The starting design is an 88-residue helical minibinder that lays its first helix against protein S100-A4, with support from its third.

Target sequence: MACPLEKALDVMVSTFHKYSGKEGDKFKLNKSELKELLTRELPSFLGKRTDEAAFQKLMSNLDSNRDNEVDFQEYCVFLSCIAMMCNEFFEGFPDKQPRKK

Starting design: SAARRLRLRMYGIMAILMRFKLAAVIGEREARRIVERVERVIDRQIDSLRAQRSLRRQFGAAARLPYASEEEQRRIVRYIRRALRRLE

Structure prediction before any mutation:
Amino acid sequence: MACPLEKALDVMVSTFHKYSGKEGDKFKLNKSELKELLTRELPSFLGKRTDEAAFQKLMSNLDSNRDNEVDFQEYCVFLSCIAMMCNEFFEGFPDKQPRKK
Amino acid sequence: SAARRLRLRMYGIMAILMRFKLAAVIGEREARRIVERVERVIDRQIDSLRAQRSLRRQFGAAARLPYASEEEQRRIVRYIRRALRRLE
């Protein structure tokens, strides 16, 4: 694992398996495993008090094949969404100043 | 088409992530109300490039909320409300 981007990809993949390997199907995340992954690895994305209904809605959007679990492909779509949100600072706001009203 | 369905799913996911970010600043009830409006815009206008750009900017602004001062957070929320009104 030589370059920073290659390391980031390895971290992305290994993080999925760290949490999916705990229970049941070792290659999918159940709701509990996904919540733990987000809480521990992406804490800025869950806020302090996550509404259970909102989290279930997130699960439903990720779970495209409706098996109530998140497979690796669905996890990758989710991370892509996060990356797109983070990237908008550079595309939609080319300077570093706050958004004007 | 398969591409359009993926776009709807991705924008739906980003709207929910936006809800989490907003809730930390304006509370769960108000965040839900804003995001329900966003979801309606997604359903109605996902094929519009103008709507896509506006929504992405709103999602990105929301993603900045944890790193923003309280004053900047108020400006971001006001921006989101205004941008959303323009699409409705």
């Amino acid at each position: 694992m030589a370059c920073p981007l290659e390391k980031a990809l390895d971290v992305m993949v290994s993080t999925f398996h760290k949490y999916s390997g705990k229970e049941g199907d070792k290659f999918k995340l159940n709701k509990s495993e996904l919540k733990e992954l987000l809480t521990r690895e992406l804490p800025s994305f869950l806020g302090k008090r996550t509404d259970e209904a909102a989290f279930q809605k997130l699960m439903s959007n990720l779970d495209s094949n409706r098996d109530n679990e998140v497979d690796f492909q669905e996890y990758c779509v989710f991370l892509s969404c996060i990356a797109m949100m983070c990237n908008e600072f550079f595309e939609g706001f080319p300077d570093k100043q706050p958004r004007k009203k | 088409s398969a591409a359009r369905r993926l776009r709807l799913r991705m924008y739906g996911i980003m709207a929910i992530l936006m809800r989490f970010k907003l809730a930390a600043v304006i509370g769960e009830r108000e965040a839900r109300r804003i995001v329900e409006r966003v979801e309606r815009v997604i359903d109605r206008q996902i094929d519009s490039l103008r709507a896509q750009r506006s929504l992405r900017r709103q999602f990105g602004a929301a993603a900045r909320l944890p790193y923003a001062s309280e004053e900047e957070q108020r400006r971001i929320v006001r921006y989101i409300r205004r941008a959303l009104r323009r699409l409705e």

On helix 1, binder M10, I13, M14, L17 and F20 meet a largely nonpolar surface that includes target L58, F78, C81 and M85. Binder R19, E39 and R56 form salt bridges with target D51, K57 and E88, respectively. All structures here are computed, so every effect on binding is a prediction rather than a measurement.

## Variant 1

Problem: Binder I16 touches target K57, L58 and N61. Binder K21 meets target F45 and hydrogen-bonds to the S44 backbone, while binder I76 has no steady contact. What does I16M/K21N/I76D do?

Solution: The variant is a much poorer predicted binder and is dropped. It cannot be placed reliably on the target, and no single mutation can be blamed.

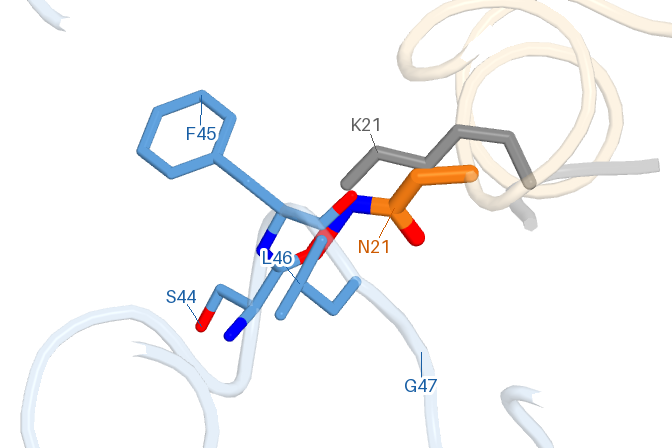
K21N beside target S44, F45, L46 and G47, with the old side chain gray, the new one orange and target residues blue. Each close-up shows one of several predicted models, with close polar atoms joined by dashes; the text counts only contacts that most of the models share.

## Variant 2

Problem: Binder K21 contacts target S44 and F45. How does K21L fare?

Solution: It gives a better predicted binder, now the best design so far. L21 loses the hydrogen bond but still rests on target F45, whose aromatic ring probably suits a nonpolar neighbor better than a charged one.

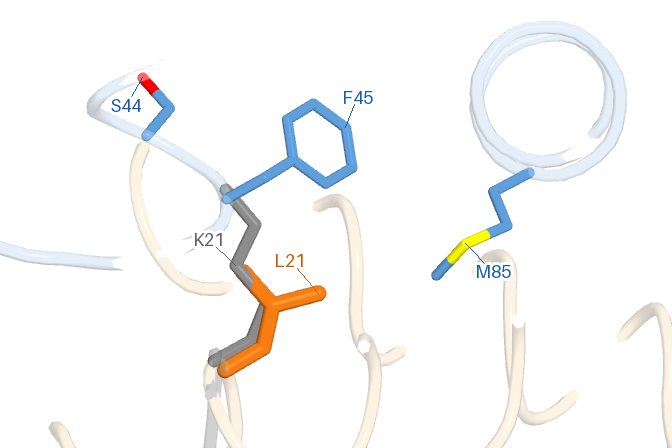
K21L with target S44, F45 and M85.

## Variant 3

Problem: Binder M14 nestles among target C81, M84 and M85. What follows from M14L?

Solution: A much poorer predicted binder results, so M14 stays. Leucine reaches target C81 and M85 but not M84, suggesting that its shorter, branched shape fits less well.

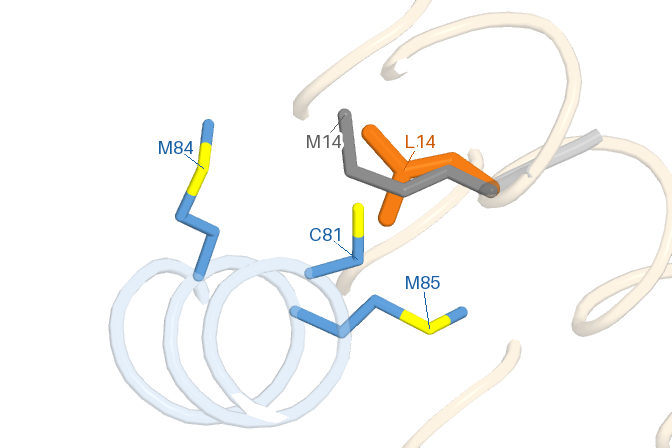
M14L with target C81, M84 and M85.

## Variant 4

Problem: Binder A24, on helix 1, has no steady contact, while E28, on helix 2, lies against target D51. What is the effect of A24D/E28P?

Solution: This better predicted binder becomes the best design so far. D24 meets target G47 and K48, hydrogen-bonding to the K48 backbone, and P28 only grazes target D51. The new bond, relief of repulsion between two acids, or both may be responsible.

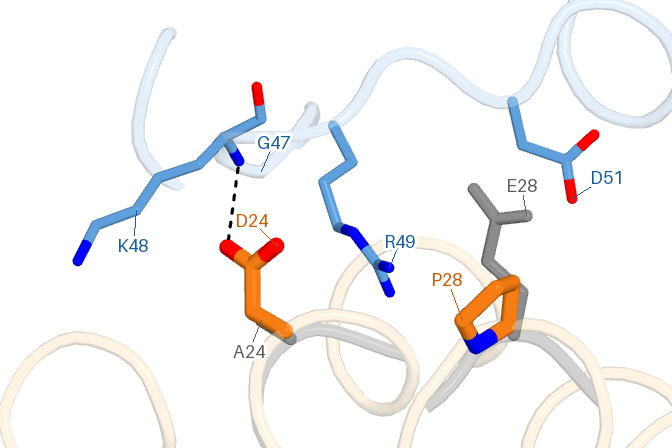
A24D/E28P with target G47, K48, R49 and D51.

## Variant 5

Problem: Binder F59, on helix 3, leans on target M85. What happens with F59P?

Solution: The variant is a far poorer predicted binder and is discarded. No dependable bound arrangement emerges. Proline removes the aromatic ring and lacks a backbone amide hydrogen, so it may disturb both the packing and the helix.

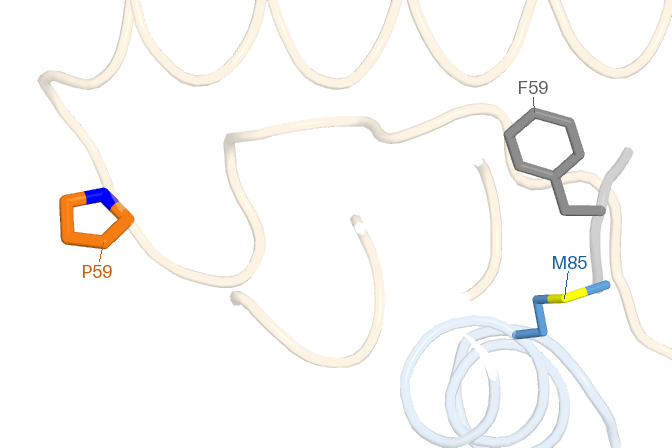
F59P overlaid on the earlier design's pose, beside target M85.

## Variant 6

Problem: Binder Y11 has no steady partner, M14 touches target C81, M84 and M85, and binder F20 touches target L46, A54 and F55. How does Y11F/M14K/F20L compare?

Solution: It is a much poorer predicted binder and is set aside. Its placement is uncertain. A charge in the nonpolar site around binder position 14 is a plausible cause, though this variant does not isolate it.

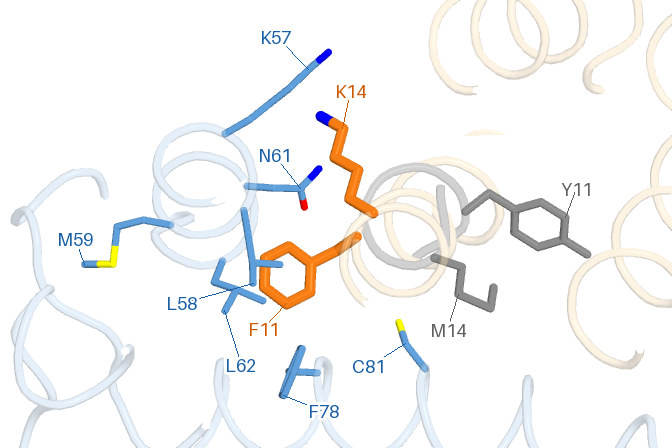
M14K and Y11F overlaid on the earlier pose, with target residues including L58, L62, F78 and C81.

## Variant 7

Problem: With binder M14 against target C81, M84 and M85, what does M14W bring?

Solution: The result is a poorer predicted binder, and methionine is retained. W14 keeps all three partners and adds a hydrogen bond to the target C81 backbone, so the contacts do not explain the decline. The rigid ring may fit less comfortably than a flexible chain.

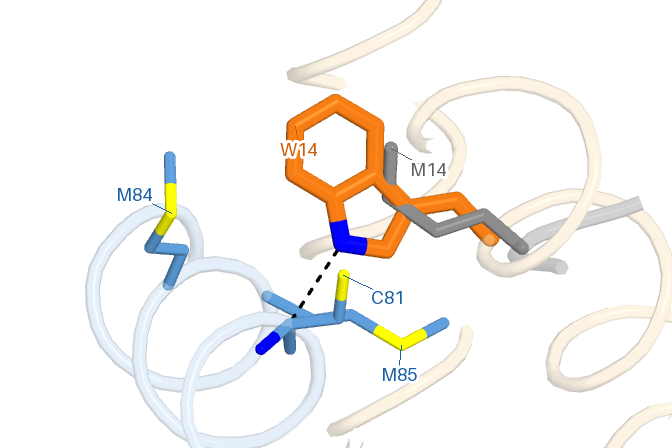
M14W with target C81, M84 and M85.

## Variant 8

Problem: Binder G12 has no steady contact, I16 touches target K57 and L58, and binder F59 touches target M85. What comes of G12K/I16Q/F59P?

Solution: This is a far poorer predicted binder and is not kept. It has no reliable position on the target. F59P did the same alone and could account for the result.

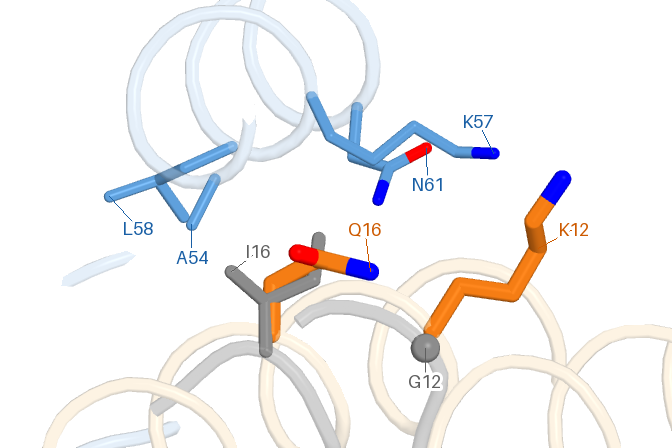
I16Q and G12K with target A54, K57, L58 and N61.

## Variant 9

Problem: Binder R9 hydrogen-bonds to the backbone of target N61 and L62. Binder I16 meets target K57 and L58, and binder F20 meets target L46, A54 and F55. What does R9H/I16Q/F20L do?

Solution: It yields a better predicted binder, which becomes the best design so far. H9 only brushes target N61, S64 and V77. Binder Q16 keeps both partners, and L20 keeps target A54 and F55. Elsewhere, the binder's G12 backbone gains a hydrogen bond to target N61, while binder L17 and A23 reach target L58 and D51, respectively. Smaller side chains may let helix 1 settle differently, but no one mutation can take the credit.

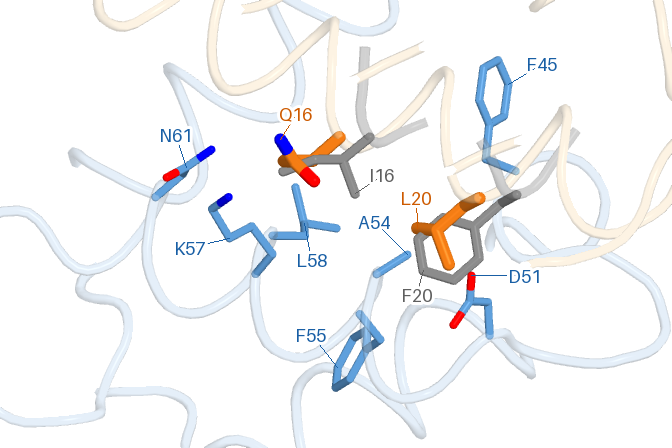
F20L and I16Q with target residues including A54, F55, K57 and L58.

## Variant 10

Problem: Binder L20 rests on target A54 and F55, and binder F59 on target M85. How does L20V/F59V fare?

Solution: The pair makes a much poorer predicted binder and is dropped. V20 touches target L46 instead, V59 still meets target M85, and binder E39 loses its salt bridge to target K57. Valine is short and less suited to helices, which could matter at either position.

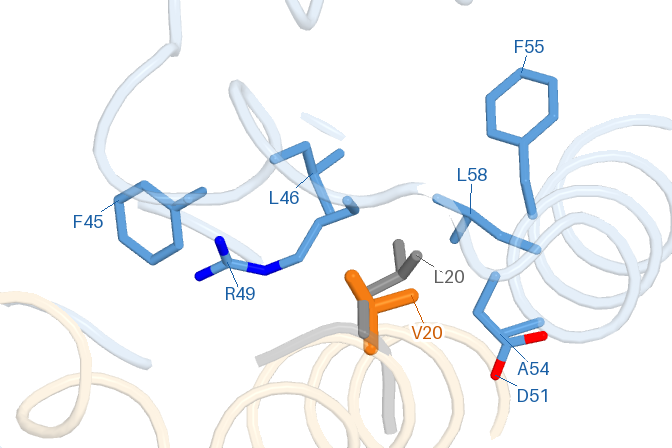
L20V with target residues including L46, A54 and F55.

## Variant 11

Problem: Binder M14 contacts target C81, M84 and M85, while binder A63, on helix 3, contacts target F45 and M85. What follows from M14K/A63Q?

Solution: A far poorer predicted binder results, and neither mutation is kept. Modeling finds no convincing placement, perhaps because both put polar groups against nonpolar target side chains.

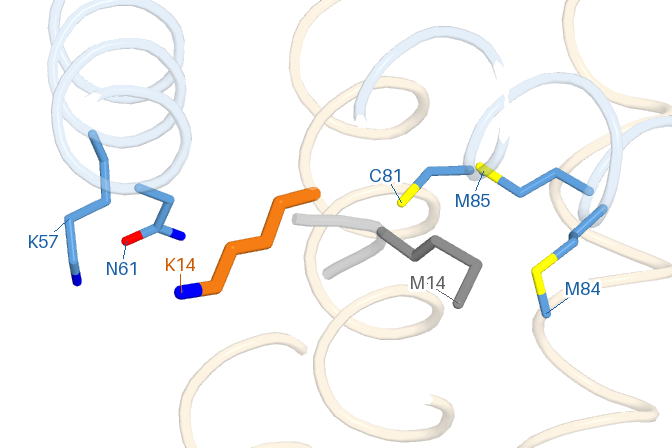
M14K overlaid on the earlier pose, with target residues including C81, M84 and M85.

## Variant 12

Problem: The backbone of binder G12 hydrogen-bonds to target N61. What is the effect of G12K?

Solution: The variant is a comparable predicted binder, leaving the best design so far unchanged. K12 makes only glancing contact with target N61, suggesting that there is room for lysine but little for it to do.

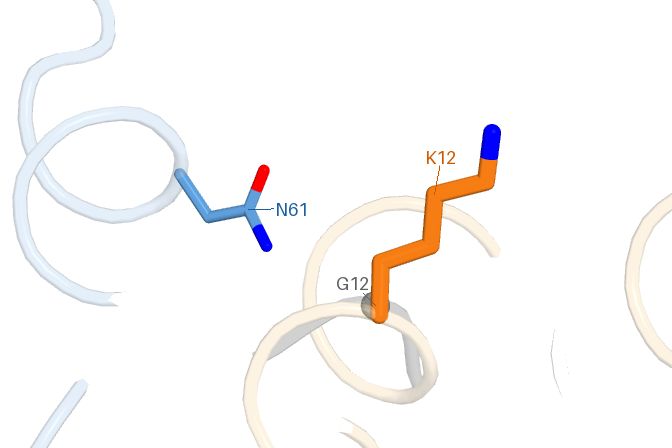
G12K beside target N61.

## Variant 13

Problem: Binder H9 grazes target N61, S64 and V77. Binder M14 meets target C81, M84 and M85, and binder A63 meets target F45 and M85. How does H9R/M14K/A63Q compare?

Solution: It is a much poorer predicted binder and is discarded. Its placement is unresolved. Restoring arginine apparently cannot offset the other two mutations.

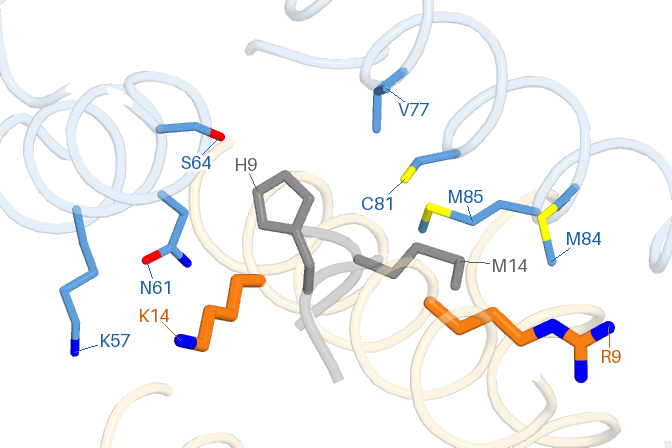
M14K and H9R overlaid on the earlier pose, with target residues including N61, S64, C81 and M85.

## Variant 14

Problem: Binder M14 sits against target C81, M84 and M85. What does M14K do alone?

Solution: It suffices to make a far poorer predicted binder and is rejected. K14 finds no steady partner, and binder R56 loses its salt bridge to target E88. Burying a charge here is probably too costly, which could also explain the earlier variants containing M14K.

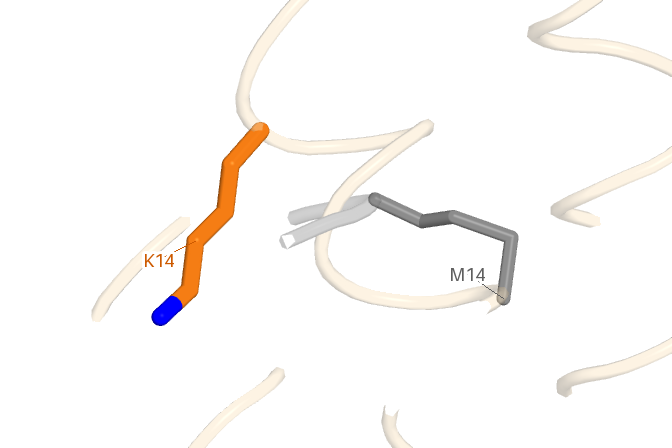
M14K with the old binder overlaid on the new pose and no target residue near enough to draw.

## Variant 15

Problem: Binder F59 still touches target M85. What happens when F59P is made in the design that now carries R9H/I16Q/F20L?

Solution: Again the variant is a much poorer predicted binder, so F59 stays. It cannot be positioned with confidence, consistent with proline disrupting helix 3 in either background.

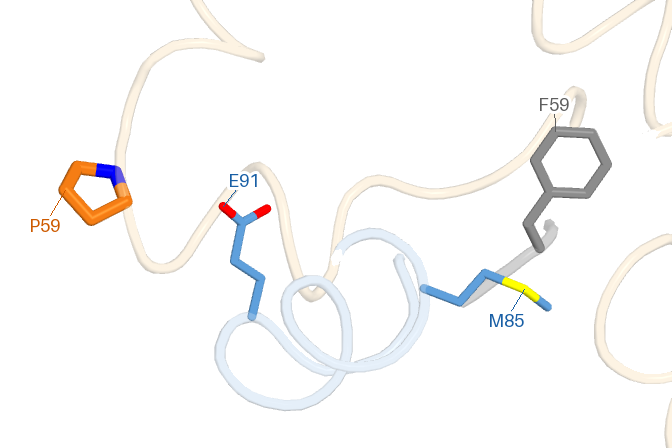
F59P overlaid on the earlier pose, with target M85 and E91.

## Variant 16

Problem: Binder R19 forms a salt bridge with target D51 and touches target A53 and A54, while binder F59 meets target M85. What comes of R19Q/F59M?

Solution: This is about as good a predicted binder as the best design so far, which it does not replace. Q19 keeps only target A54, M59 still covers target M85, and binder R32 approaches the like-charged target K57. The salt bridge and aromatic ring may be dispensable, although opposing effects could cancel.

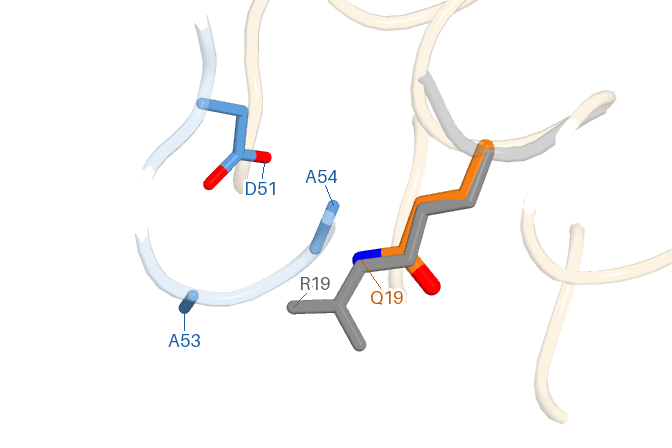
R19Q with target D51, A53 and A54.

## The resulting design

The best design overall is variant 9, which carries R9H/I16Q/F20L/K21L/A24D/E28P. It is a far better predicted binder than the start, with a confidently modeled interface.

Final sequence: SAARRLRLHMYGIMAQLMRLLLADVIGPREARRIVERVERVIDRQIDSLRAQRSLRRQFGAAARLPYASEEEQRRIVRYIRRALRRLE

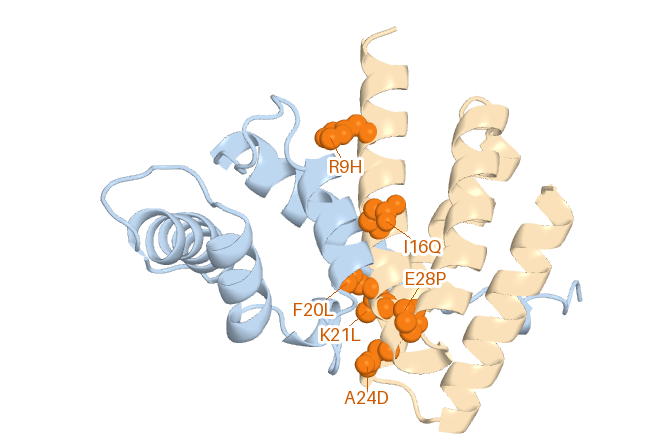
The whole final complex, with the target pale blue, the binder pale orange and side chains that differ from the start as orange spheres.

The predictions favor a nonpolar face on helix 1, with binder M10, I13, M14 and L17 covering the surface around target L58, L62, F78, C81 and M85. At binder position 14, flexible methionine outperforms leucine, tryptophan and lysine. At position 21, leucine is preferred to lysine against target F45.

Binder D24, bonded to the target K48 backbone, is favored together with P28, which removes an acid beside target D51. Binder H9, Q16 and L20 are likewise supported only as a group. On helix 3, the models favor a large nonpolar side chain at position 59, phenylalanine or possibly methionine, against target M85, with the small binder A63 retained nearby.

The predictions argue most clearly against lysine or leucine at binder position 14, proline at 59, and shortening both 20 and 59 to valine.